# An antibody Fv against a Streptomyces DUF6879 protein

The target was a DUF6879 domain-containing protein from Streptomyces viridochromogenes, possibly a single domain of it. Its binding site was largely helical and crowded with acidic and basic side chains.

Target sequence: MTLDATSTSVDRDFWYSGPAERYLDAQEKAIKRRGVEIRRLFLVKEPHDVTAGLRDLCERHRRRGIDARIAVRSQMTSSRKVDDFIVFDGELCYETAPDQESNPDGTWLRCEHEHVEDRVNQFNELWAEAREPEAVPSVLTSES

Starting Fv: VH: EVKLHQSGAELVNPGASVKISCKAPGYTFTSPEVEWVKQRPGHGLEWIGEIDLEDGETNYNEKFKDKATFTADTSSNTAYMQLSSLTSDDSAVYYCAKDEYAYWGQGTTVTVSS VL: DIELTQSPSSMYASLGERVTITCKASQDIGRNLNWFQQKPGKSPKTLIYHAKYLEDGVPSRFSGSGSGQDYSLIISSLEFEDMGIYYCLQYRSEIETFGGGTKLELK

Predicted starting complex, target first:
Amino acid sequence: MTLDATSTSVDRDFWYSGPAERYLDAQEKAIKRRGVEIRRLFLVKEPHDVTAGLRDLCERHRRRGIDARIAVRSQMTSSRKVDDFIVFDGELCYETAPDQESNPDGTWLRCEHEHVEDRVNQFNELWAEAREPEAVPSVLTSES
Amino acid sequence: EVKLHQSGAELVNPGASVKISCKAPGYTFTSPEVEWVKQRPGHGLEWIGEIDLEDGETNYNEKFKDKATFTADTSSNTAYMQLSSLTSDDSAVYYCAKDEYAYWGQGTTVTVSS
Amino acid sequence: DIELTQSPSSMYASLGERVTITCKASQDIGRNLNWFQQKPGKSPKTLIYHAKYLEDGVPSRFSGSGSGQDYSLIISSLEFEDMGIYYCLQYRSEIETFGGGTKLELK
Repeated sequence: MTLDATSTSVDRDFWYSGPAERYLDAQEKAIKRRGVEIRRLFLVKEPHDVTAGLRDLCERHRRRGIDARIAVRSQMTSSRKVDDFIVFDGELCYETAPDQESNPDGTWLRCEHEHVEDRVNQFNELWAEAREPEAVPSVLTSES
Repeated sequence: EVKLHQSGAELVNPGASVKISCKAPGYTFTSPEVEWVKQRPGHGLEWIGEIDLEDGETNYNEKFKDKATFTADTSSNTAYMQLSSLTSDDSAVYYCAKDEYAYWGQGTTVTVSS
Repeated sequence: DIELTQSPSSMYASLGERVTITCKASQDIGRNLNWFQQKPGKSPKTLIYHAKYLEDGVPSRFSGSGSGQDYSLIISSLEFEDMGIYYCLQYRSEIETFGGGTKLELK
């Protein structure tokens, strides 16, 4: 059983909130009780967006058994738009609706085989180019 | 430095019970679980189990399920472990830990008189 | 339960020497493994979490590696303060388990 998630938000107010804590607890329990494999990919635009706070957030994930990586979009080969989504078992995808103004909660559950397969492929391509926090240069200071 | 504070050493008779406390500082922790660990001389570290301070859910190592009982006081951010029917095998140092072992208590020595 | 086997159970090493301690799991634990150091008379201290990430305040001479069932703790250049006992712990399953420990002594 697998869970693969993208996160384009690294909002400290959310990730350090009570709801986020309960969310991570539920994922930790899924790992320990059912053997779920969980990968989370944090997306930022530029290397300078890889802050100490984002590294701490990755640390918090890993301590709970969640594999976490950082994708710096300016350094990746694909310019394809990436929205927030979660793929379950390569069969089911929970994601942001294309028109959030017409959908009040802004989320869709997708099970169309072709759509889910596309998201699986997209995630795997991003994951392959994503880096662990320690491997991401923390400073572009060679000119400063 | 953030530290967990455990209750003091215990000298007890065989067959008695003892209750160890572990107080966590409040808002600086991000995980509600408290881990309990036993260390006997010559036996290394043994995981006893864990308790969630928010909902009281417990998970015990099978070896200790008839020996240890966890409780919690959410309002004071304190975990408790009671050890029952004490024998010489229960003489050990007991540790608590929090935030997936990022923080450890100082240890509580329990000595069961022969 | 998932068993962890540490090797060696004890060793002697000289100051400045590179030290490697291993931990083998009875099944794949997906890098859900921590390393701890315990100095005489002290509580354990976390050195490495999630197989390879340094805990805050841990000297950079410590590193971790491995995946699947095979993990290592490495001290690149041994210092006097590194004497003690080292433990691994897996947290992949609900029942967590420690390795048997590796006692590291200076020559």

All structures and binding effects described here were computed, not measured. Heavy-chain residues carry the prefix H:, light-chain residues L:, and target residues none. Numbering is sequential along each chain. Each trial was built on and compared with the current lead, initially the starting Fv.

## The light-chain loops around target R62

Trial 1 combined L:N32→M with L:Y49→P and was expected to reduce affinity sharply. L:N32 had only grazed I31 and G65, but the framework residue L:Y49 had rested against E59, R62 and R63. Proline lacks that broad aromatic surface and can distort a backbone. The variant had no reliable pose, so its contacts were unknown.

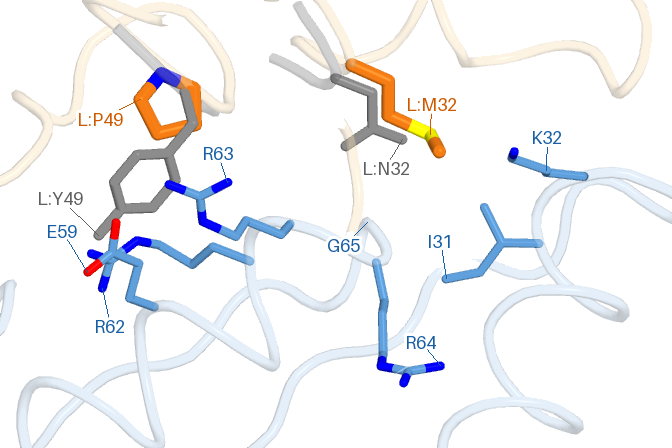
L:Y49→P and L:N32→M near target I31, E59, R62 and R63, with old side chains gray, new ones orange and target residues blue. The close-ups each come from a single predicted structure, whose polar contacts are dashed; only those that persist from model to model count as bonds in the text.

In trial 2, H:E57→Y and L:H50→W were computed to be strongly unfavorable. H:E57 had formed salt bridges with K29 and R33, which neutral tyrosine cannot replace. L:H50 had lain against R62 and hydrogen-bonded to its backbone, where tryptophan may have been too bulky. No trustworthy complex emerged.

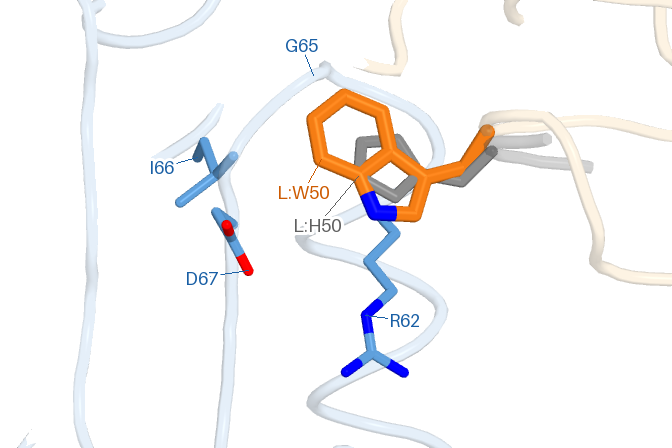
L:H50→W beside target R62, G65, I66 and D67.

Trial 3, L:Y53→N with L:R92→S, left predicted affinity about the same. L:Y53 had packed against R62 and hydrogen-bonded to R62 and E132, while L:R92 had contacted I31 and the G35 backbone. The variant adopted a different pose, with L:N53 hydrogen-bonding to E21 and L:S92 making no lasting contact. The tie therefore did not show that the old contacts were dispensable in the original pose. The current lead was kept.

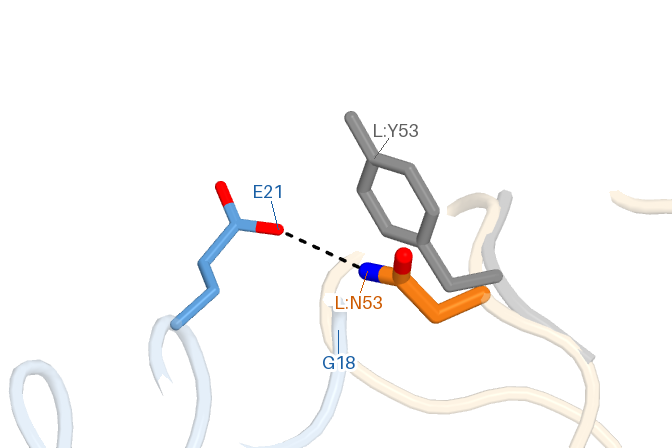
L:Y53→N near target G18 and E21, with the old binder laid onto the new pose.

With H:E54→N, L:Y53→Q and L:Y91→Q, trial 4 was far less likely to bind, by the model. The first change removed an acid near E21, which should ease repulsion. The others removed tyrosines that had hydrogen-bonded to R62, with L:Y91 reaching its backbone. Those losses may have outweighed any relief, but the pose was too uncertain to tell.

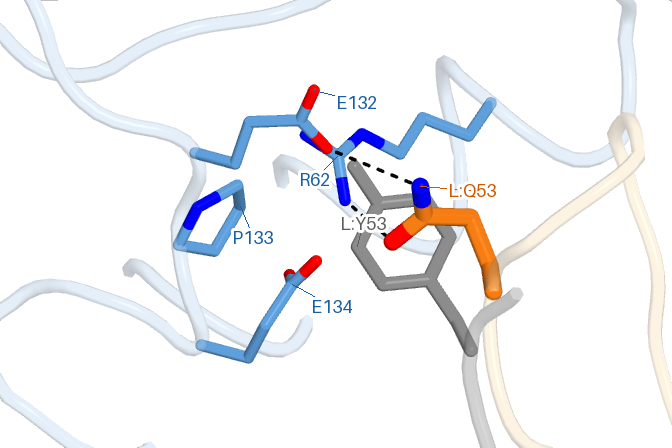
L:Y53→Q beside target R62, E132 and E134.

## CDR-H1 and the light chain along target R60 to R64

H:T30→D and L:E55→D, in trial 5, were predicted to diminish binding greatly. H:T30 had packed against R60 and made a backbone hydrogen bond to R64. L:E55, in CDR-L2, had formed a salt bridge with R63 while lying near the like-charged E59. Aspartates seem reasonable beside arginines, yet the model found no convincing placement, and the old contacts did not explain why.

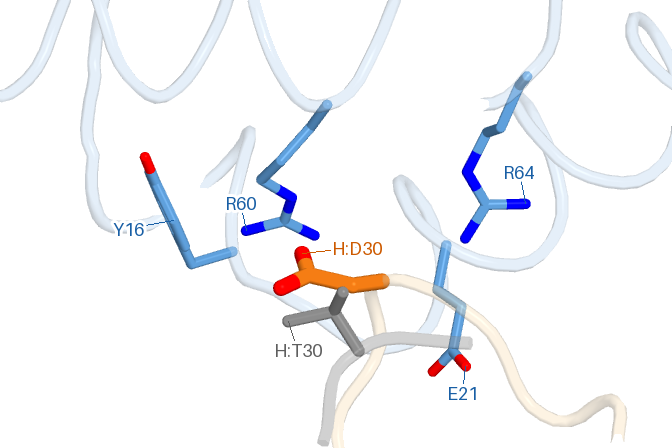
H:T30→D near target E21, R60 and R64, with the variant laid onto the earlier design's pose.

Trial 6 introduced H:T30→I, L:Y53→L and L:S93→Q, a set computed to be highly unfavorable. L:S93 had merely brushed K32. The other two changes put purely hydrophobic side chains against charged surfaces, and leucine could not reproduce the hydrogen bonds of L:Y53 to R62 and E132. The complex could not be modelled with confidence.

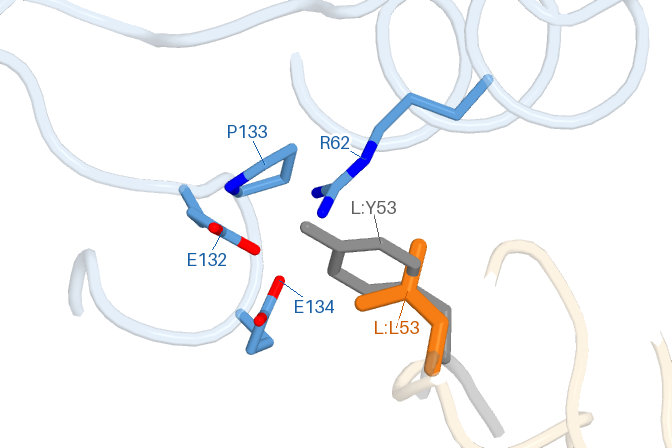
L:Y53→L beside target R62, E132 and E134.

Trial 7 paired L:N32→G with L:Y49→Q and was expected to reduce affinity substantially, again with no dependable pose. Glycine stripped away a side chain that barely reached the target. Glutamine is gentler on a backbone than proline, but likewise offered E59, R62 and R63 no ring to lie against.

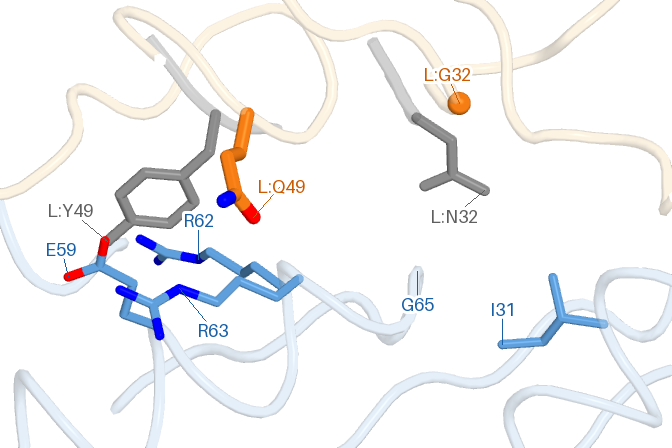
L:Y49→Q and L:N32→G near target I31, E59, R62, R63 and G65.

For trial 8, H:T30→R with L:R92→V, the model predicted a steep fall in binding. The new arginine brought positive charge to a position beside R60 and R64. Valine, in CDR-L3, was probably too short to keep the I31 contact and could not replace a side-chain hydrogen bond to G35. The variant's placement remained unresolved.

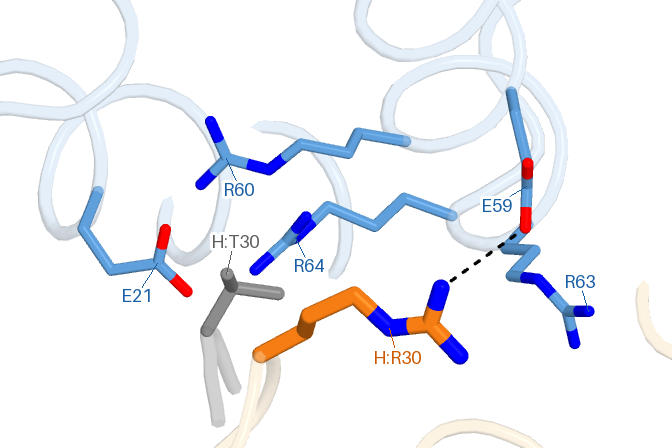
H:T30→R near target R60, R63 and R64.

H:A102→L and L:H50→P made trial 9 much less likely to bind, by the model. H:A102, in CDR-H3, had scarcely reached R63, and leucine may not have fitted there. Proline removed the histidine that had engaged R62 and may have bent CDR-L2. No credible pose was available to check either idea.

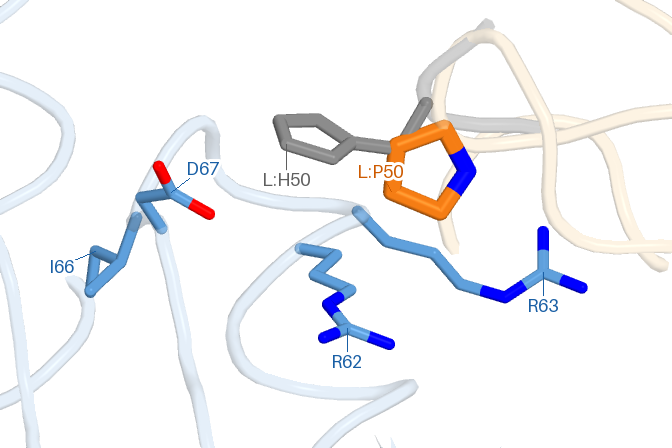
L:H50→P near target R62, R63 and D67, with the variant laid onto the earlier design's pose.

Trial 10 changed CDR-L3 through L:Y91→T and L:E94→W, which were predicted to diminish binding severely. Threonine probably could not reach the R62 backbone as tyrosine had. L:E94 had packed against K32 and R33 and paired with the charge of R33, a pairing tryptophan cannot make. The model settled on no firm arrangement.

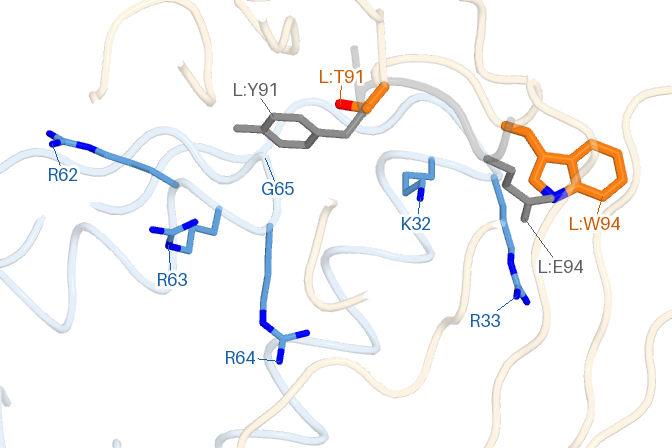
L:E94→W and L:Y91→T near target K32, R33 and R62.

## The target's E21–R33 stretch and the neighboring arginines

In trial 11, H:D52→Y and H:E100→N were expected to enhance affinity. Both original acids had sat near target acids, H:D52 by D25 and H:E100 by E28. Now H:Y52 packed against K29, while H:N100 retained the packing on R63 and added a hydrogen bond to its backbone.

Elsewhere, H:E50 and H:D55 gained salt bridges with K32 and K29, and H:E54 came to rest on R22. L:D56 was no longer close to E59, although L:Y49 lost its R62 contact. Reduced repulsion probably let the heavy chain seat better, but neither change was tested alone. Both were carried forward in the current lead.

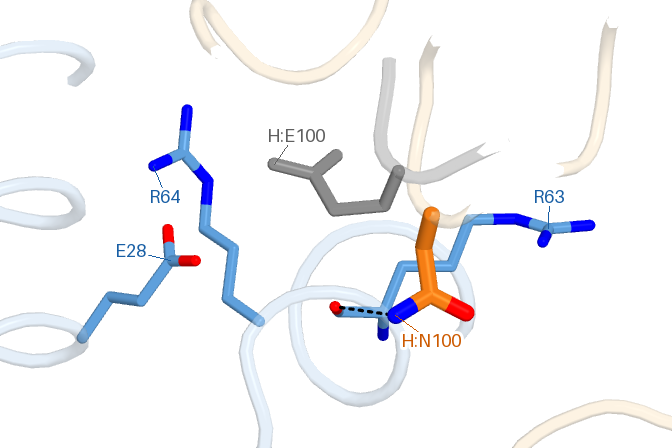
H:E100→N beside target E28, R63 and R64.

Trial 12, H:T30→Q with L:N32→K, was computed to be unfavorable. H:Q30 kept the R60 and R64 contacts, and added packing on R63 and a hydrogen bond to target D56. L:K32 pressed against I31 and G65, which asparagine had only grazed. However, H:E54 lost its packing on R22 and L:R92 its bond to G35, even as L:D28 escaped the like charge of E37. The longer side chains may have disturbed the wider fit, and the current lead stayed.

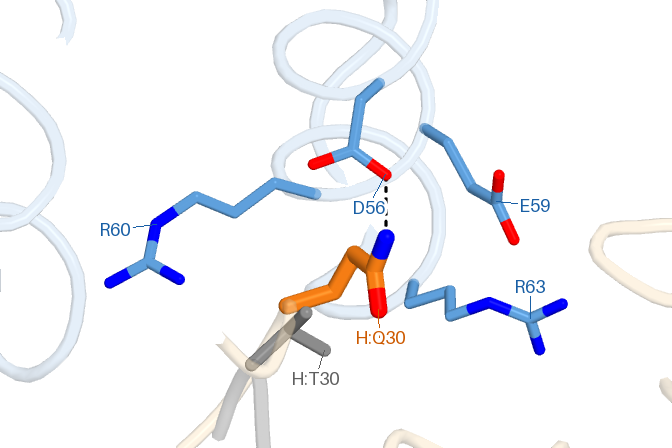
H:T30→Q beside target D56, E59, R60 and R63.

L:Y49→W and L:E94→K, in trial 13, were expected to reduce affinity drastically, and yielded no reliable pose. Tryptophan enlarged the ring that had lain on E59 and R63, perhaps beyond the room available. Lysine reversed the charge beside K32 and R33, probably turning attraction into repulsion.

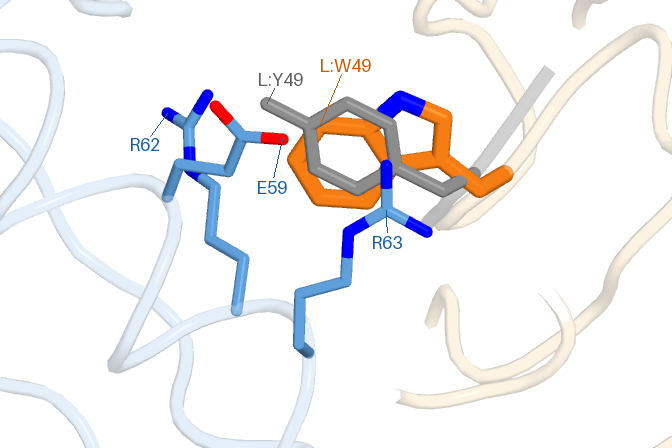
L:Y49→W beside target E59, R62 and R63.

Trial 14 brought together H:E33→F, H:E54→N and L:E55→D, and was predicted to boost binding. H:E33 had faced the like-charged E28, whereas H:F33 packed against E28, K29 and K32, whose aliphatic stems can support a ring. H:E54 had formed a salt bridge with R22 but lain near D25; H:N54 gave up that bridge and hydrogen-bonded to D25. L:D55 kept both the R63 salt bridge and the proximity to E59.

H:F29 also gained packing on Y16 and S17 and a backbone hydrogen bond to E21. Meanwhile, H:T30 lost its R60 packing, and H:D99 and H:N100 lost hydrogen bonds to R63. All three changes entered the current lead. H:E54→N and L:E55→D had appeared in unfavorable trials 4 and 5, showing how little a combined result says about each member.

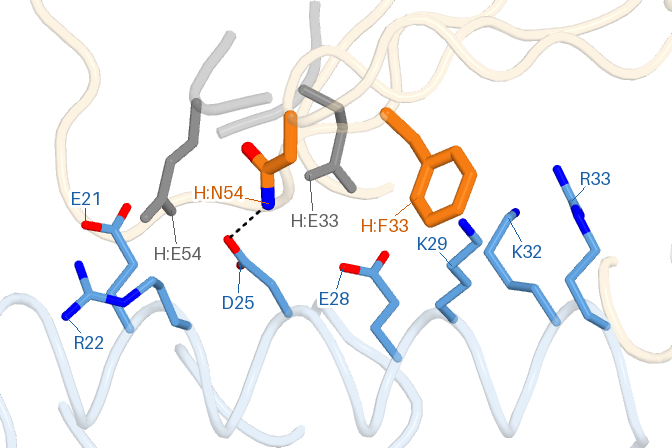
H:E33→F and H:E54→N near target R22, D25, E28, K29 and K32.

## The whole interface

The trial 14 design was the best overall, carrying H:E33→F, H:D52→Y, H:E54→N, H:E100→N and L:E55→D. By the model, it was far more likely to bind than the starting Fv, although its interface was predicted with only moderate confidence.

Final Fv: VH: EVKLHQSGAELVNPGASVKISCKAPGYTFTSPFVEWVKQRPGHGLEWIGEIYLNDGETNYNEKFKDKATFTADTSSNTAYMQLSSLTSDDSAVYYCAKDNYAYWGQGTTVTVSS VL: DIELTQSPSSMYASLGERVTITCKASQDIGRNLNWFQQKPGKSPKTLIYHAKYLDDGVPSRFSGSGSGQDYSLIISSLEFEDMGIYYCLQYRSEIETFGGGTKLELK

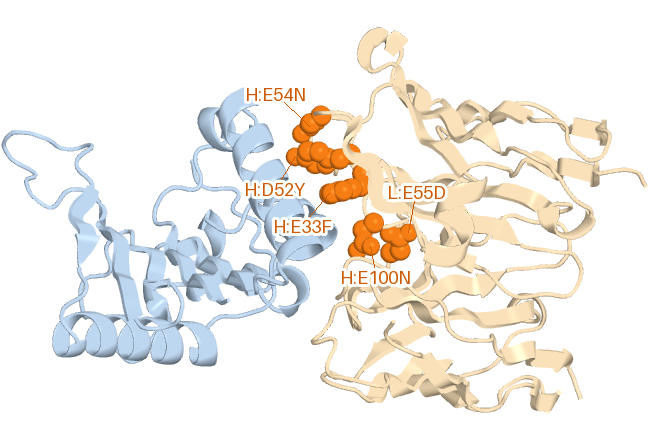
The final complex, with the target pale blue, the binder pale orange and side chains that differ from the start as orange spheres.

The predictions favored matching charge locally. Near target D25 and E28, they preferred neutral residues: aromatics at H:33 and H:52 to pack along the helix, and amides at H:54 and H:100. Opposite K29, K32 and R33, they favored acids, with H:E35, H:E50, H:D55, H:E57 and L:E96 forming salt bridges and L:E94 lying against R33.

Around R62 and R63, the favored design kept tyrosines at L:49 and L:53, an acid at L:55 and the small H:T30 by R64. At the edge, basic L:R31, L:K52 and L:R92 met D67, E132 and E37. The predictions argued against crowding acids near D25 and E28, removing those that pair with K29 or R33, and replacing L:Y49, L:H50, L:Y91 or H:T30. Because every trial combined changes, these preferences remained inferences rather than isolated effects.